Client: The target is a DUF4296 domain-containing protein from a Deltaproteobacteria bacterium: MFRRVVLLLTLSALSACVWRSYESIVEVHLTVLLQMTDKLCGIGEDAHVPAAADMAEFTYPAQRGRQFLRQFQRYAERSSYKDFGEFLDHYEAMLKRVDAARVNPESWHAERPLQLRDRALLSHLAATIRRDLKG

The starting binder is this nanobody: QVQLQESGGGLVQPGGSLRLSCAASGRTLSDYQVSWFRQAPGKEREFVATALGSSGSTFYADSVQGRFTVSRDNAKNTVYLQMNSLKPEDTAVYYCAIEQYTRSGVEDPYWGQGTQVTVSS

Co-folded model of the target and the binder:
Amino acid sequence: MFRRVVLLLTLSALSACVWRSYESIVEVHLTVLLQMTDKLCGIGEDAHVPAAADMAEFTYPAQRGRQFLRQFQRYAERSSYKDFGEFLDHYEAMLKRVDAARVNPESWHAERPLQLRDRALLSHLAATIRRDLKG
Amino acid sequence: QVQLQESGGGLVQPGGSLRLSCAASGRTLSDYQVSWFRQAPGKEREFVATALGSSGSTFYADSVQGRFTVSRDNAKNTVYLQMNSLKPEDTAVYYCAIEQYTRSGVEDPYWGQGTQVTVSS
């Protein structure tokens, strides 16, 4: 009896740790992607174009976000799901501009205002998604 | 061919207001993302405000939040930037830019020529 109760509580705790709501999974993705956005956009003098070998840190979180959307297509009618797709579209477009700046350094000045706009846009979309998750 | 013309800049005292206009020809702005940027002398161009196309959402840089408002008048094919409570640090050339999303990404923006705003006592 005591071993079975402890095992059930342990299994329940492990299930709770593995089982995450749709809302909590989206929030984890947003947090990571916003951190990567802040790194890429750097405010002021800290901004720089990452080397190609270092881009995996920024591309992998987007790939994980797309994988999440594919796995959870049953939520496709939710505004938070659609808005997260739009978030990823803008994030990935930002990565393409970073790659262009690496290939052509003179384009960096033309791309930096767009990167700062992308940071503001991604923050806005994240706030919108977070509000929808509460609804 | 898209052409953008900014207007409404000028000299204003701190605490004053200006309204900038970005008028477009060649394209209908209602489906475009329209952004305002500014560039002060010796500084990099920075983001100010954006009006999304079909959603109508707006968002702002932290430095102008609560003081600036972007709006659009689709009948005039024009986007406005209402600037209130102006500060000397708002002194810059202000540019509008438009972009449209495609399935393959975001198109390169079309930039206007800019309008000067000077805030000084």

Where does it sit?

Consultant: On target helices that carry acidic E86 and D89, basic R66, R97 and R117, and nonpolar P113, L114, L121 and L125. Numbering is sequential along each chain, with no antibody scheme. Every structure and effect here is predicted, and none is measured.

Client: Take the nanobody mutant S35A+S57R. S35 in CDR1 hydrogen-bonds to target R117, while S57 in CDR2 has no steady partner.

Consultant: The pair is expected to hurt, so the starting design remains the baseline. No reliable binding mode emerges. Losing the serine's bond to R117 may be responsible, but neither swap is tested alone.

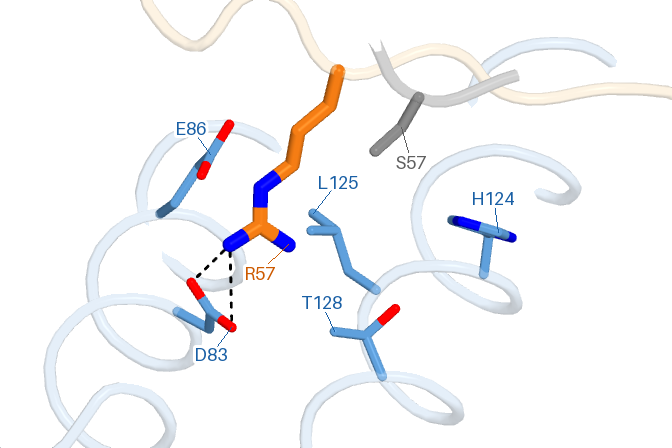
S57R near target D83, E86 and H124, with the old side chain gray, the new one orange and target residues blue. Throughout, dashed lines are the polar contacts of just the one model drawn; a bond that most other predictions lack is treated as absent in the text.

Client: What about S35W+E99D? Both positions contact target R117, with E99 in CDR3 forming a salt bridge.

Consultant: That is a predicted loss, and the binder's placement becomes uncertain. Tryptophan may crowd the arginine, or the shorter aspartate may fail to reach it.

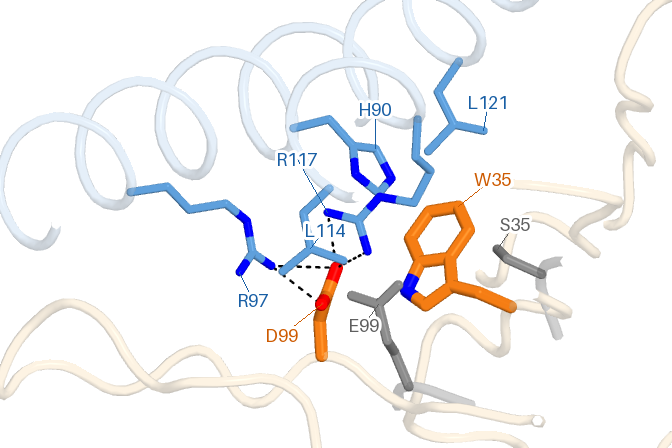
S35W+E99D beside target R97, L114 and R117.

Client: And G53A? This CDR2 glycine makes no lasting target contact.

Consultant: It is computed to be favorable and joins the baseline. Alanine finds no steady partner either, so contacts don't explain the gain. It might restrict the loop's flexibility.

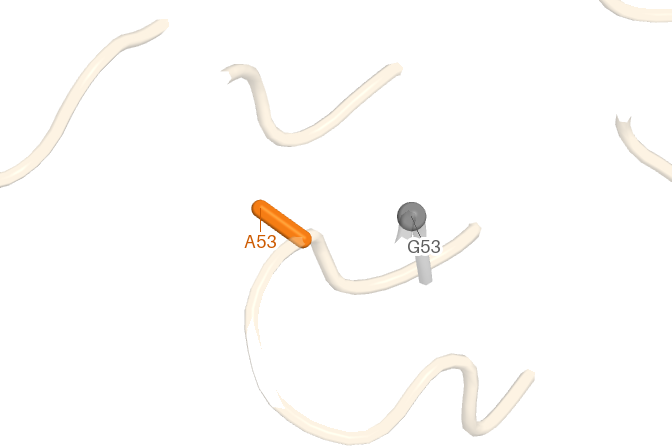
G53A, with no target residue close enough to draw.

Client: How does T58I+Y101V fare? T58 in CDR2 grazes target H124, and Y101 in CDR3 rests against target H90 and A93.

Consultant: Together they are expected to help, and both carry forward. I58 still only brushes H124, while V101 lies against target D89 and H90. The smaller side chain may fit this helix better, though either swap could supply the gain.

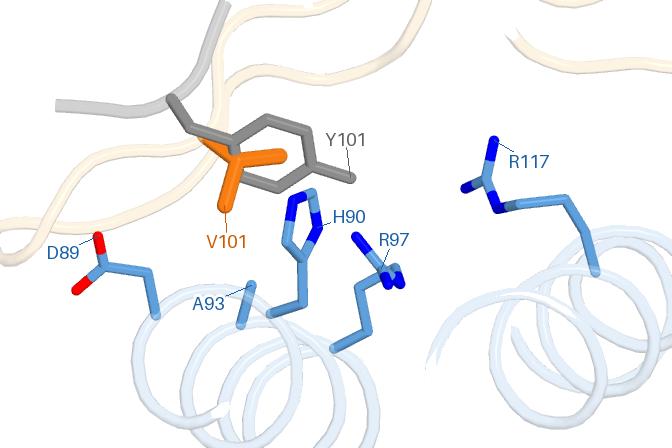
Y101V facing target D89, H90 and A93.

Client: In this baseline, E99 forms salt bridges with target R97 and R117. What does E99S do?

Consultant: It gives a large predicted loss, with no dependable arrangement of the complex. Serine is short and neutral, so it probably leaves both arginines without their countercharge.

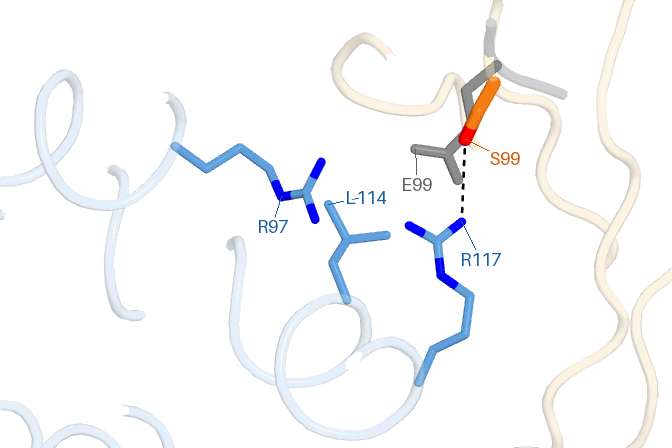
E99S near target R97, L114 and R117.

Client: Consider S35A+F59G. S35 bonds to target R117, and F59 in CDR2 covers target R117, A120, L121 and H124.

Consultant: This mutant is predicted to be strongly deleterious and cannot be placed with confidence. Glycine removes a broad aromatic surface, which plausibly adds to the cost of losing the serine's hydroxyl. Their shares can't be separated.

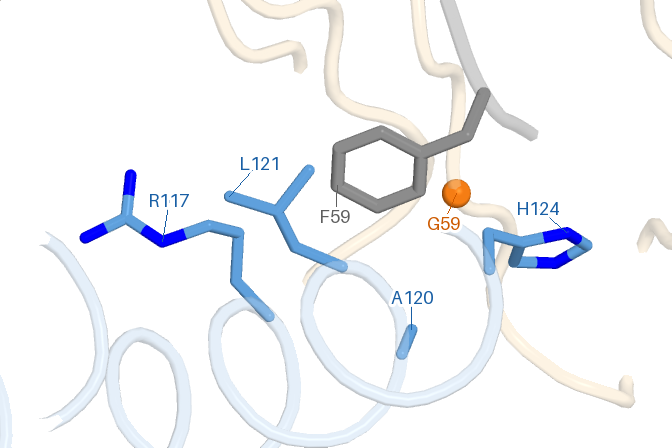
F59G opposite target R117, A120, L121 and H124.

Client: What of L52V? That CDR2 leucine leans on target L121.

Consultant: The swap is computed to be unfavorable, so leucine stays. Valine only skims target E86, H90 and L121. Being one carbon shorter, it probably lacks the reach for snug packing.

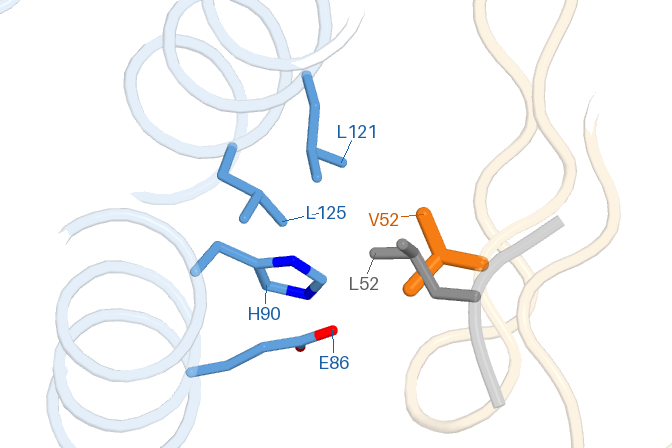
L52V among target E86, H90, L121 and L125.

Client: G105 in CDR3 just brushes target K96. What happens with G105D?

Consultant: It is predicted to be neutral and isn't kept. Aspartate makes no steady target contact. An opposite charge nearby doesn't guarantee a salt bridge, particularly with a flexible lysine.

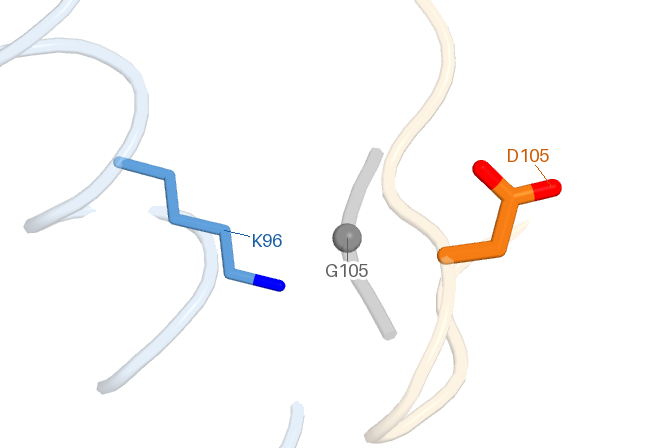
G105D beside target K96.

Client: And S54K, where the CDR2 serine hydrogen-bonds to target E86?

Consultant: A predicted gain, and it enters the baseline. Lysine lies along E86 and forms a salt bridge with target D89, so its length and charge seem to suit this acidic patch. Elsewhere, binder Q33 gains a hydrogen bond to target H90 and binder L52 reaches target L125, while binder F47 loses contact with target A120.

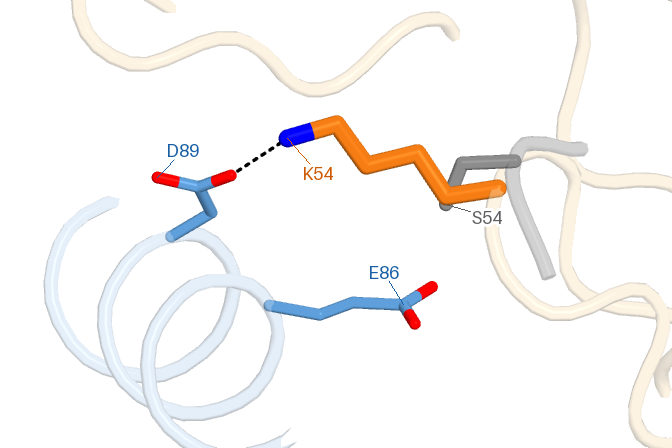
S54K next to target E86 and D89.

Client: How about K54F+E99W? K54 engages target E86 and D89, and E99 pairs with target R97 and R117.

Consultant: That is expected to hurt badly, leaving no trustworthy model of the complex. Bulky, uncharged rings can't preserve either set of salt bridges, which is the likely reason. The result agrees with E99S without isolating either position.

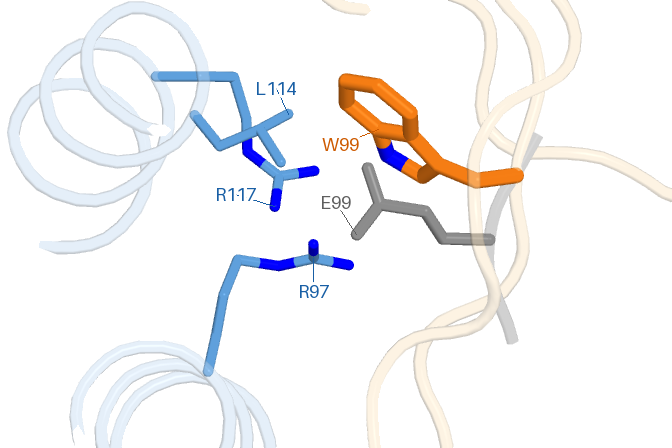
E99W beside target R97, L114 and R117.

Client: L52 now sits against target L121 and L125. What does L52I change?

Consultant: Little is predicted to change, and the baseline keeps leucine. Isoleucine touches the same two residues. Taken with valine, this suggests that nonpolar bulk matters more here than branching.

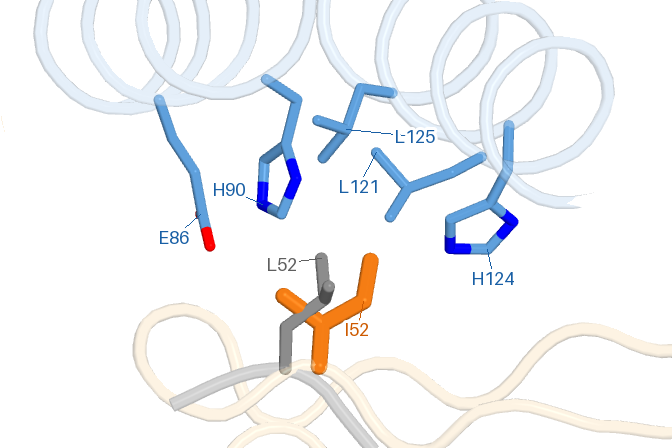
L52I near target E86, L121 and L125.

Client: What about S57K+G105E? S57 now hydrogen-bonds to target H124, and G105 grazes target K96.

Consultant: The combination is computed to be neutral and isn't adopted. K57 trades the H124 bond for a salt bridge with target D83, while E105 hardly meets K96. Binder R103 adds a salt bridge to target E92 and a backbone hydrogen bond to K96, and binder L52 meets target E86. These additions bring no net benefit, perhaps because the lost bond and the cost of stripping water from charges offset them.

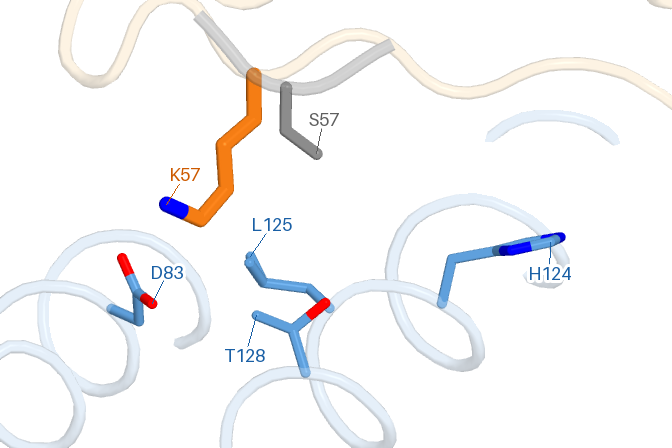
S57K near target D83, H124 and L125.

Client: And R103E+G105I? R103 in CDR3 presses against target R66, positive beside positive, and G105 lightly touches target K96.

Consultant: This mutant is predicted to be beneficial and becomes the baseline. E103 stays against R66, now with a salt bridge, and makes a backbone hydrogen bond to target D89. Binder K54 gains one to target E86, while I105 has no steady partner. Turning repulsion into attraction is the likeliest explanation, although R103E is never tested alone.

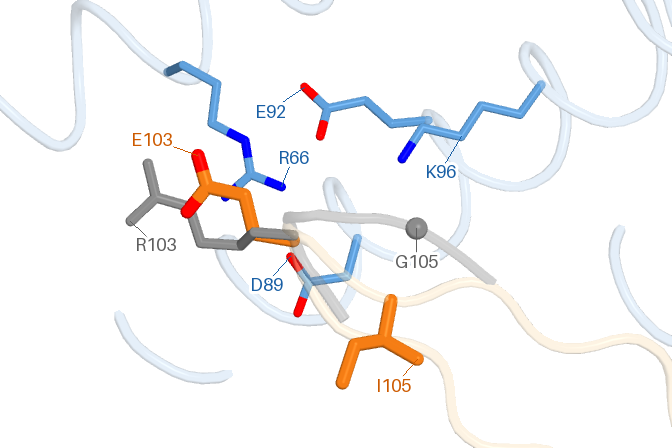
R103E+G105I with target R66, D89, E92 and K96.

Client: V106 in CDR3 rests on target A93 and K96. How does V106S do?

Consultant: It is expected neither to help nor to hurt, so valine remains. Serine keeps the A93 contact and loses K96, suggesting that the packing against this lysine contributes little.

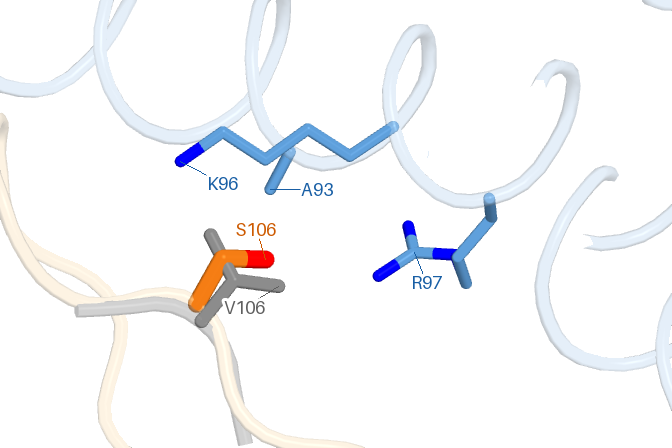
V106S near target A93, K96 and R97.

Client: Consider S35Y+L52Q. S35 hydrogen-bonds to target R117, and L52 contacts target E86, L121 and L125.

Consultant: The pair is computed to be highly unfavorable, and no convincing binding mode remains. Tyrosine may be too large beside the arginine, and glutamine would put a polar group against leucines. Either could account for the loss.

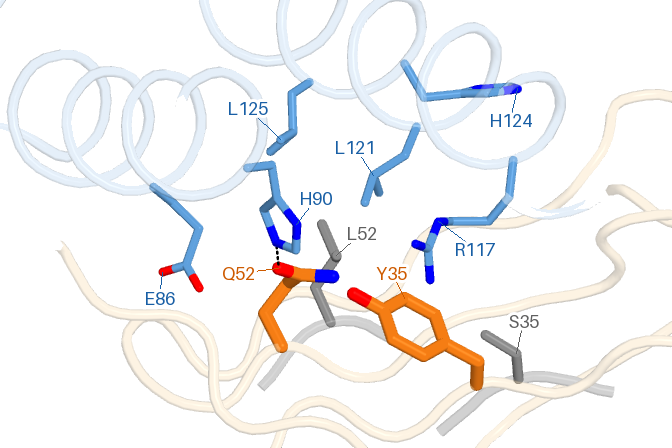
S35Y+L52Q among target E86, R117, L121 and L125.

Client: Which design comes out best overall?

Consultant: The one carrying G53A+S54K+T58I+Y101V+R103E+G105I. It shows a large predicted gain over the start, and its interface is modelled with confidence.

Its sequence is: QVQLQESGGGLVQPGGSLRLSCAASGRTLSDYQVSWFRQAPGKEREFVATALAKSGSIFYADSVQGRFTVSRDNAKNTVYLQMNSLKPEDTAVYYCAIEQVTESIVEDPYWGQGTQVTVSS

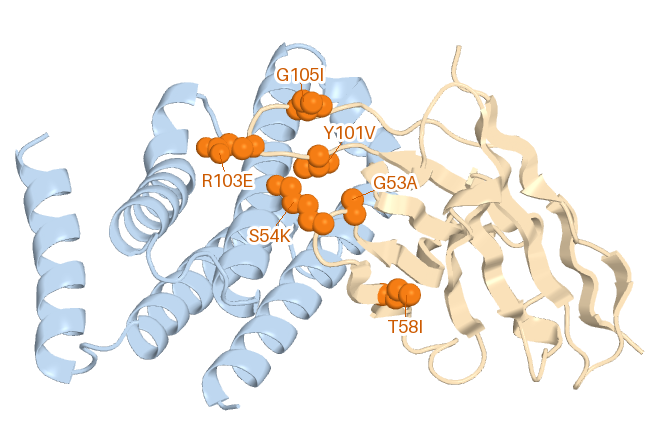
The whole final complex, with the target pale blue, the binder pale orange and side chains that differ from the start as orange spheres.

Client: So what does this target want from a binder?

Consultant: The predictions favor matched charges around nonpolar packing. The clearest cases are glutamate at binder position 99, facing target R97 and R117, and lysine at 54, facing target E86 and D89. Glutamate at 103 opposite target R66 and valine at 101 also appear suitable, though each arrives with another swap.

For packing, they favor leucine or isoleucine at binder position 52 against target L121 and L125, and probably phenylalanine at 59 over target A120, L121 and H124. Binder F37, R45, F47, P109 and W111 cover the target patch of P113, L114 and R117, but are never varied. Alanine is preferred to glycine at binder position 53 despite having no steady contact.

On the binder, the predictions argue against removing the charge at 99 or shrinking 52. Small, hydrogen-bonding S35 is safest kept, since every mutant replacing it loses, albeit always alongside a second swap. Acidic residues at 105 bring no predicted benefit, and 106 tolerates serine.